# Mutations in a minibinder against a bacterial EthD domain-containing protein

The target is a bacterial EthD domain-containing protein.

Target sequence: MIKVSVLYPAGASSRFDMDYYLATHIPLVGQRLGAAMKKAEIDQGLAGGAPGAPAPFMAAAHMYFDSVEAFQGAFGPHAAEIMGDLPNFTNAQPVLQISQIRQ

Starting minibinder sequence: GSSSSEENLSREEKRKIIENMREDFREYVKKKRAENKKKGDDEDDKKLQLVIDFHEQFVDIFKALLN

Modelled complex:
């Protein structure tokens, strides 16, 4: 099982519209990816690791798939539509990571 | 038969997914640039650049995992 993580960096001029993300963007993703996406976790940043530090990421999405191939096959045909929605909820450049789950 | 599951895609099938993503996205960008020129709005160009950069991250990751 692998995890696709999309992290939205915090910054002085950064915005993230969590209401739109939850009400519109995530449902779009779910409708397009279907059963290939086994789980999705949507996080709002609370704090960073240093004393008094703000969260380095305003928000994060963690999405779970059986394999990289399952993700590629499900996401590829819908990539432009899903990614094209990005400016409707943020001006931050997302950070992507695909991870192999080890336990 | 000879059908591959999504979990066991051949290297060539994975390449085709990447190629199709790039083709689809190129048409999306052409359309958006034409629309932005017509409007003359600099904010629309910044929004488009954000999407372009995000798409390139996905392409780069898929290529790295192509093996």
């Amino acid at each position: 099982m692998i995890k696709v993580s999309v992290l939205y960096p915090a910054g002085a001029s950064s915005r993230f519209d969590m209401d739109y993300y939850l009400a519109t963007h995530i449902p779009l993703v779910g409708q397009r990816l279907g059963a290939a996406m086994k789980k999705a976790e949507i996080d709002q940043g609370l704090a960073g690791g240093a004393p008094g530090a703000p969260a380095p990421f305003m928000a994060a999405a963690h999405m779970y798939f059986d394999s990289v191939e399952a993700f590629q096959g499900a996401f590829g045909p819908h990539a432009a539509e899903i990614m094209g929605d990005l400016p409707n909820f943020t001006n931050a450049q997302p950070v992507l990571q695909i991870s192999q789950i080890r336990q | 038969g000879s059908s591959s599951s999504e979990e066991n895609l051949s290297r060539e099938e994975k390449r085709k997914i990447i190629e199709n993503m790039r083709e689809d996205f190129r048409e999306y960008v052409k359309k958006k640039r034409a629309e932005n020129k017509k409007k003359g709005d600099d904010e629309d160009d910044k929004k488009l650049q954000l999407v372009i950069d995000f798409h390139e991250q996905f392409v780069d990751i898929f290529k790295a995992l192509l093996n």

All structures and outcomes here come from a structure prediction model rather than from measurement, and real binding may differ.

## Trial 1: Q57V

The mutation Q57V, in the binder's second helix, is strongly disfavored by the calculation relative to the starting design. Glutamine hydrogen-bonds to the target backbone at P94 and L96, where a loop runs into a strand. Valine still touches L96 but has no polar group with which to make these bonds, a likely cause of the decline. Nearby, binder L50 loses target L86 and binder F54 loses target V6. The starting design remains the current lead.

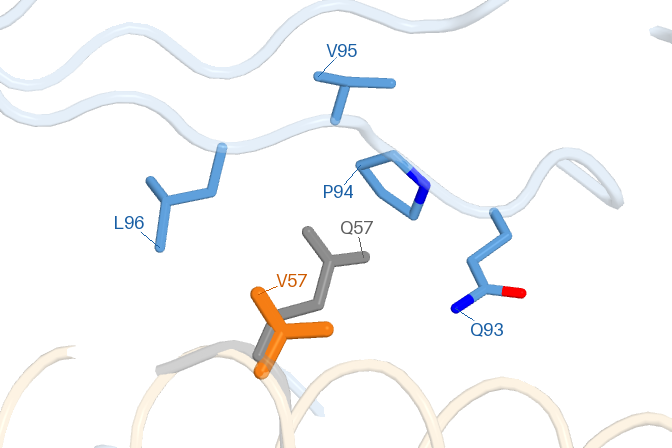
Q57V beside target Q93, P94, V95 and L96, with the old side chain in gray, the new one in orange and target residues in blue. The close-ups each come from a single predicted structure, whose polar contacts are dashed; the text counts only contacts that most of the models share.

## Trial 2: K47M/L65K

The calculation strongly disfavors K47M/L65K, a pair in the second helix. Methionine at 47 keeps the lysine's contact with target P87 and adds N91, while binder L50 gains target A92. At 65, leucine lies against target V68 and I98, whereas lysine reaches only V68. Placing a charge on this hydrophobic patch may be costly, although the effects of the two mutations cannot be separated here.

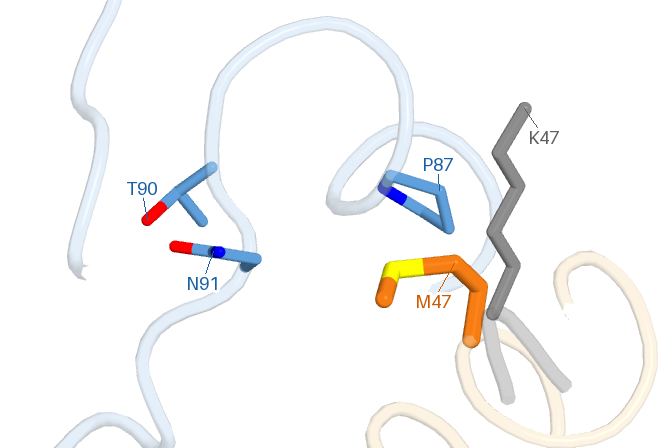
K47M with target P87, T90 and N91.

## Trial 3: L65E

On its own, L65E is disfavored by the calculation. Glutamate, like lysine before it, retains target V68 and gives up I98. Since opposite charges lose the same contact, the problem is probably the removal of a nonpolar side chain from a nonpolar surface, whatever the sign of the charge.

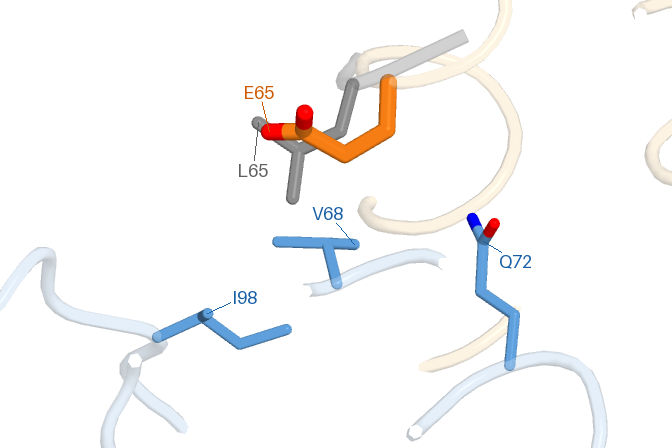
L65E with target V68, Q72 and I98.

## Trial 4: F25D

F25D, in the first helix, is strongly disfavored. The phenylalanine rests on A80 in a target helix, and with aspartate the model cannot place the binder reliably, so there are no new contacts to interpret. A short, charged side chain is plausibly a poor cover for an alanine methyl group, and losing the ring might also loosen the binder's own fold.

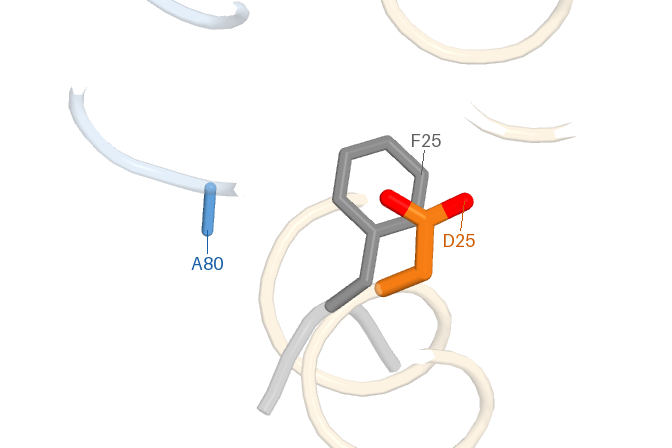
F25D beside target A80.

## Trial 5: M21L/F54I

Together, M21L/F54I are strongly disfavored by the calculation. In the current lead, M21 of the first helix meets target G76 and A79, and F54 of the second sits among target V6, M83, L86 and P94. The mutant has no dependable predicted placement. Both replacements are hydrophobic, which suggests that shape matters at one site or both, but neither can be blamed individually.

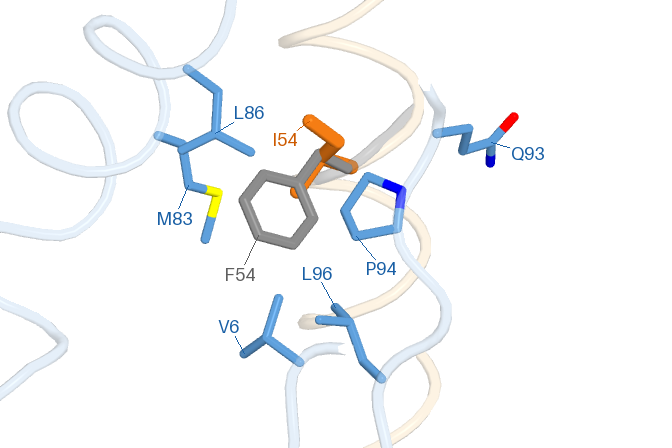
F54I among target V6, M83, L86, Q93, P94 and L96.

## Trial 6: Q57W

The calculation disfavors Q57W by a wide margin. The glutamine's hydrogen bonds to the backbone of target P94 and L96 give way to a complex too uncertain to describe. Tryptophan is bulky and cannot both donate and accept hydrogen bonds as an amide does, so its extra surface is probably no substitute for that polar pairing.

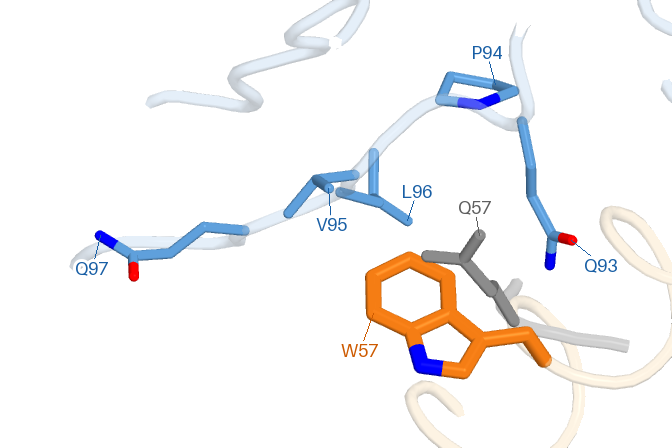
Q57W alongside target Q93, P94, V95, L96 and Q97.

## Trial 7: F54L

F54L is disfavored relative to the current lead. Leucine keeps target M83, L86 and P94, but exchanges V6 for L96. Near the binder's C-terminus, L66 also gains contacts with target V68, E69 and Q72. These additions may reflect a shift in how the helix sits, and they show that touching more of the target need not improve a prediction.

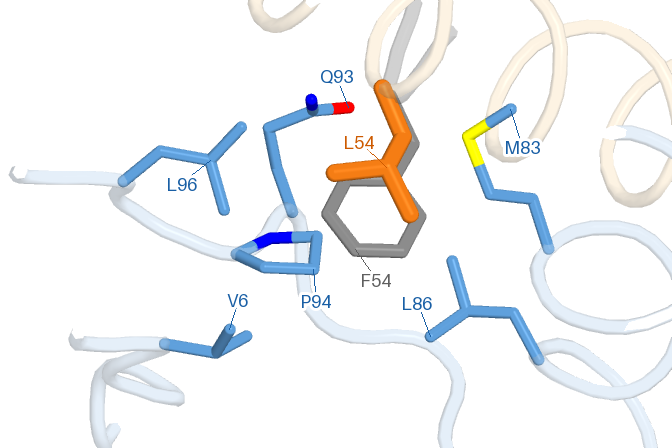
F54L among target V6, M83, L86, Q93, P94 and L96.

## Trial 8: F54V

The calculation is essentially indifferent to F54V, and the current lead keeps its phenylalanine. Valine holds target M83, L86 and P94 without reaching V6. Binder L9 also loses target E69, binder L50 loses target L86, and binder Q57 loses its hydrogen bond to target L96. Because valine is tolerated, neither smaller size nor loss of V6 accounts for the leucine result, and the contacts leave the difference unexplained.

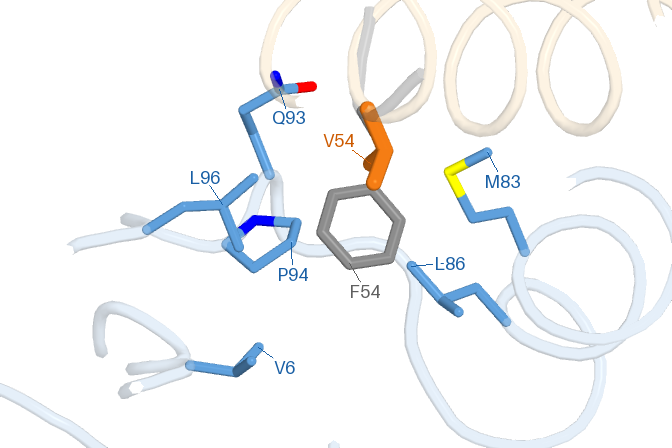
F54V among target V6, M83, L86, Q93, P94 and L96.

## Trial 9: E7H/L50I

The pair E7H/L50I is disfavored by the calculation. Position 7, in a binder loop, makes no consistent target contact as either residue. On the second helix, L50 spans target L86, N91 and Q93, while isoleucine touches only N91. Branching closer to the backbone may restrict its reach across this surface, though a contribution from E7H cannot be excluded.

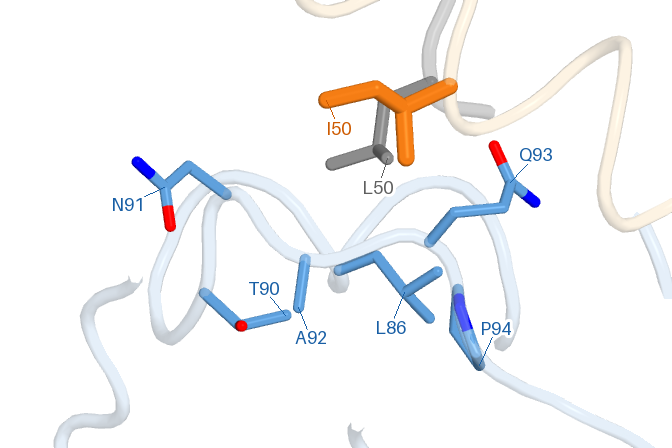
L50I with target L86, T90, N91, A92, Q93 and P94.

## Trial 10: E7R/D53L

With E7R/D53L, the design is again disfavored. Arginine at 7, like glutamate, finds no lasting partner on the target. In the second helix, leucine at 53 turns the aspartate's marginal approach to target Q93 into a full contact. The contacts do not explain the decline, although both mutations remove a negative charge and could alter the binder's electrostatic balance.

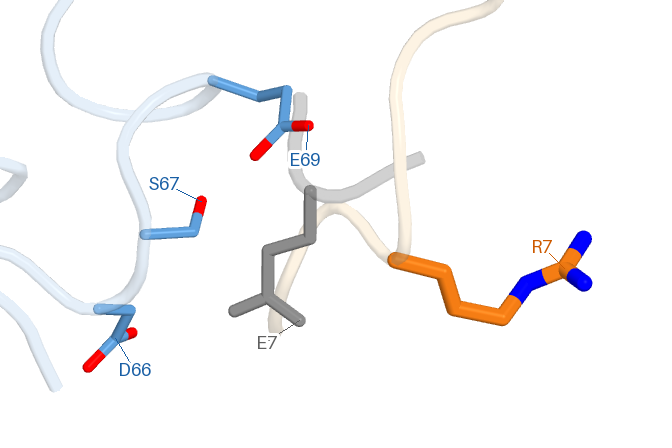
E7R with target D66, S67 and E69.

## Trial 11: L50S/L65N

The calculation strongly disfavors L50S/L65N. Serine at 50 forms a hydrogen bond to the backbone of target A92, replacing the leucine's contacts with L86, N91 and Q93. Asparagine at 65 keeps target V68 but loses I98, as the charged replacements do, and binder V51 loses target G84. The new bond apparently cannot make up for exchanging both leucines for polar residues, though each mutation's share is unknown.

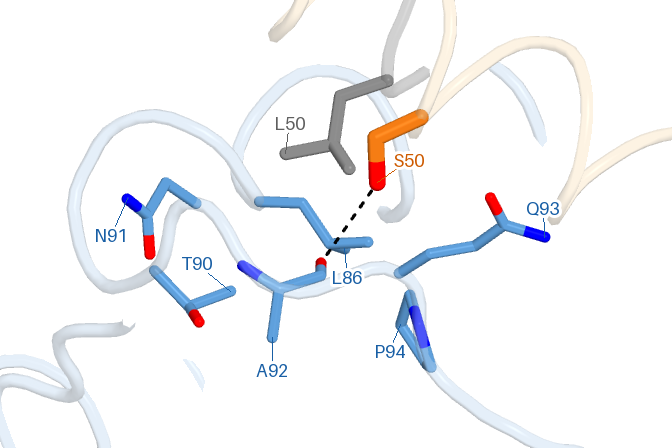
L50S with target L86, T90, N91, A92, Q93 and P94.

## Trial 12: D24W

D24W, in the first helix, is disfavored by the calculation. Aspartate only grazes P77 in a target loop, whereas tryptophan lies against it. Aromatic rings often pair well with proline, so this contact offers no clear reason for the result. One possibility is that much of the large ring remains exposed at a position better suited to a polar residue.

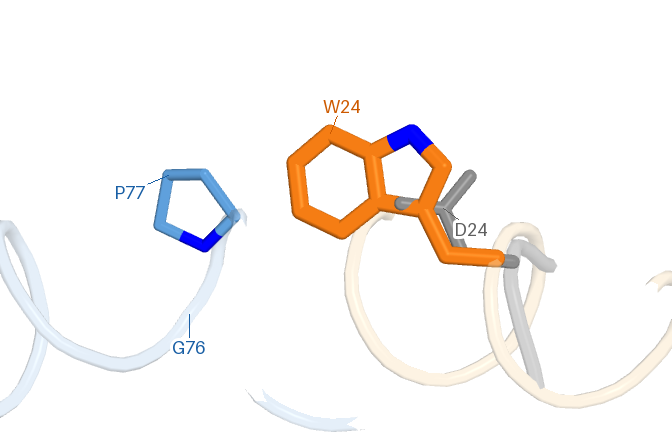
D24W beside target G76 and P77.

## Trial 13: Q57M

Q57M proves strongly disfavored. Methionine is close to glutamine in length and flexibility, and it touches target V95 as well as L96, but the hydrogen bonds to the backbone of P94 and L96 are gone. Small, large and similarly sized replacements have now all fared much worse, which points to the amide group as the feature that matters.

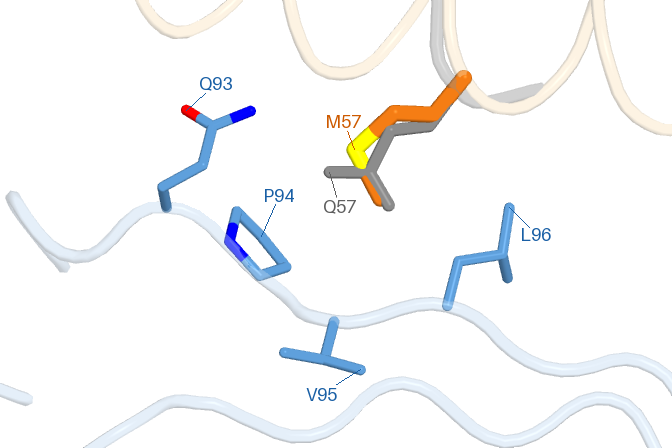
Q57M alongside target Q93, P94, V95 and L96.

## Trial 14: E7Q/V51A

E7Q/V51A is heavily disfavored by the calculation. Glutamine brings binder position 7, previously without a regular partner, just within reach of target S67 and E69. In the second helix, V51 fits against target M83, G84 and P87, while alanine merely brushes M83 and G84. Glycine has no side chain, so the binder may need to supply the bulk that fills this spot, although V51A is not tested alone.

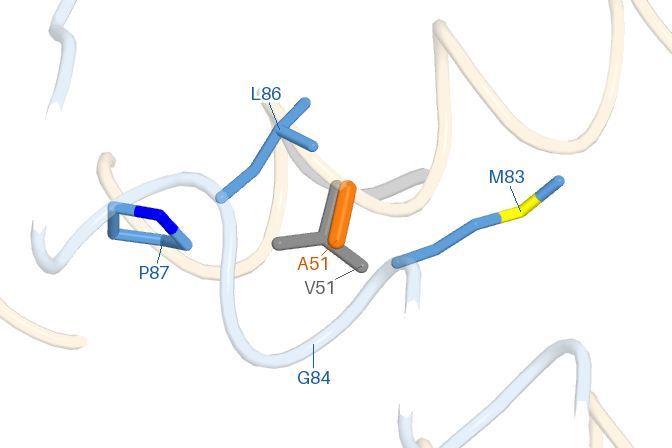
V51A with target M83, G84, L86 and P87.

## Trial 15: Y28F/I61A

The calculation favors Y28F/I61A, and this design becomes the current lead. In the first helix, phenylalanine at 28 keeps the tyrosine's contacts with target A80 and G84 while shedding its hydroxyl. In the second, alanine at 61 largely withdraws from target L96 and I98, which isoleucine contacts directly. A less polar ring may suit the alanine and glycine surface, or a smaller residue at 61 may let its neighbors settle more comfortably. The gain cannot be assigned to either mutation, and both are carried forward.

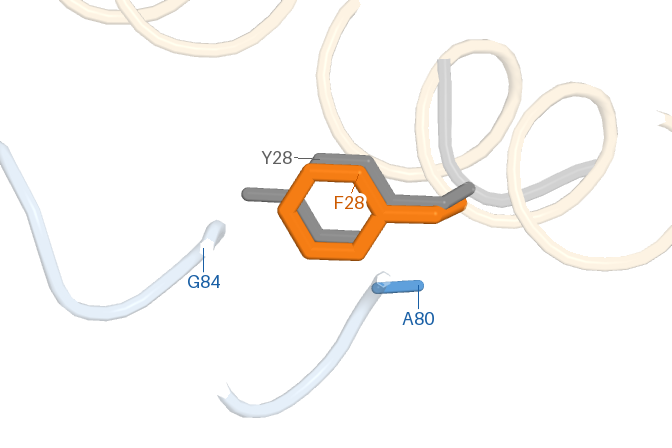
Y28F beside target A80 and G84.

## Trial 16: F58M

Added to Y28F/I61A, F58M is favored by the calculation and joins the current lead. From the second helix, methionine touches the same hydrophobic target residues as phenylalanine: F71, F75, M83 and L96. Binder Q57 gains contact with target V95, while binder V51 loses target M83. With the partners of position 58 unchanged, the improvement may come from fit, since a flexible, unbranched side chain can adapt to a pocket more readily than a rigid ring.

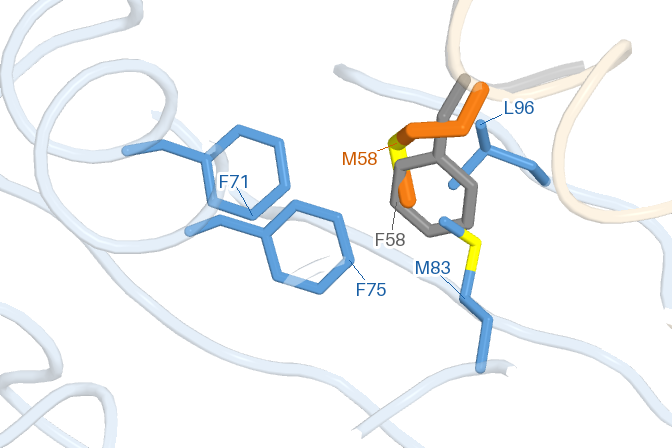
F58M among target F71, F75, M83 and L96.

## Trial 17: E6Y/N20R

E6Y/N20R is neither favored nor disfavored to any clear degree, and it is not retained. Tyrosine at binder loop position 6 reaches target G73, whereas glutamate has no consistent partner. Position 20, in the first helix, makes no stable target contact before or after. A contact made from a presumably mobile loop may contribute little.

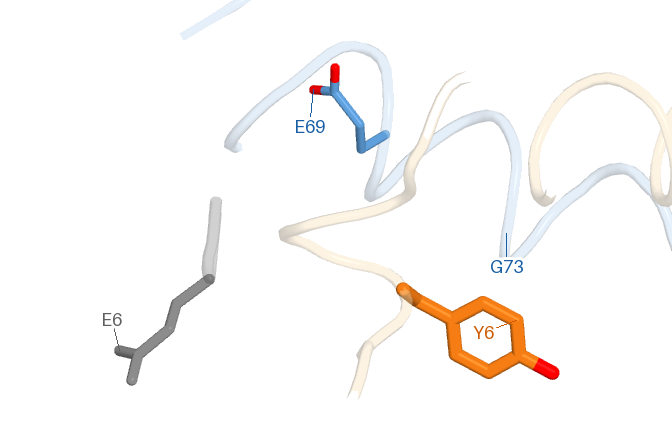
E6Y with target E69 and G73, the old binder superimposed on the new pose.

## Trial 18: E6Y/D45E

E6Y/D45E leaves the calculation's assessment about the same, so the current lead stands. Neither binder position 6 nor position 45, in the second helix, engages the target consistently in either form, and binder Q57 loses target V95. The tyrosine's contact with target G73 does not recur, suggesting that it is incidental.

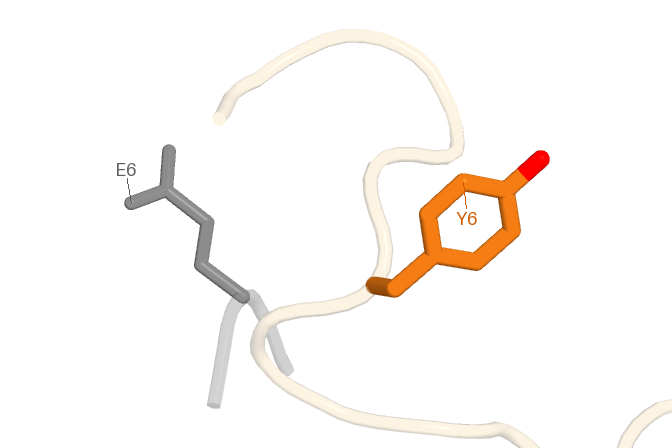
E6Y with the old binder superimposed on the new pose and no target residue near enough to draw.

## The final design: Y28F/F58M/I61A

The best design overall carries Y28F/F58M/I61A. The calculation strongly favors it over the starting design and predicts its interface with confidence.

Final sequence: GSSSSEENLSREEKRKIIENMREDFREFVKKKRAENKKKGDDEDDKKLQLVIDFHEQMVDAFKALLN

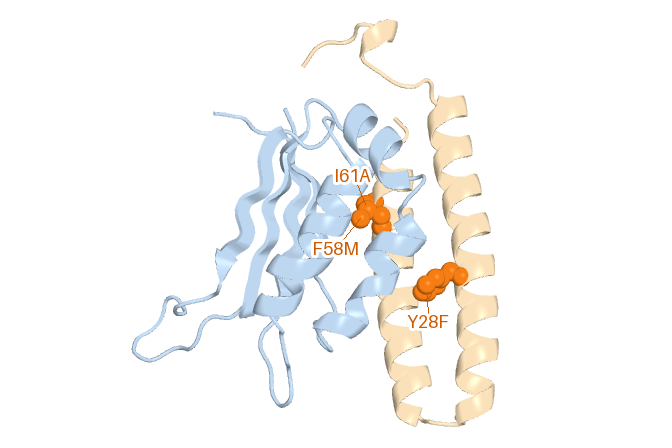
The final complex, with the target in pale blue, the binder in pale orange and the side chains changed by Y28F/F58M/I61A as orange spheres.

The predictions favor a largely hydrophobic binding face with a specific polar anchor. That anchor is binder Q57, whose amide bonds to the target backbone at P94 and L96, and for which valine, tryptophan and methionine are all poor substitutes. Beside it, methionine is preferred to phenylalanine at binder position 58, facing target F71, F75, M83 and L96. Position 54 of the binder accepts phenylalanine or valine more readily than leucine, and position 65 is best left as leucine against target V68 and I98. Paired mutations suggest, less directly, keeping binder L50 against target L86, N91 and Q93, and binder V51 against target G84 and P87.

On the first helix, the favored design presents M21, F25 and F28 to the small target residues G76, A79, A80 and G84. Binder F28 and the small A61 are supported only as a pair. The salt bridge from binder K14 to target E69 is present in the final model, as are the contacts of binder L9, I17, H55 and F62, but no trial tests these positions.

The predictions weigh against removing the amide at binder position 57, placing charged or polar residues on the hydrophobic face, especially at 25 and 65, and adding peripheral bulk simply to touch more of the target. They appear to reward side chains that match the local shape and chemistry more than they reward added contact.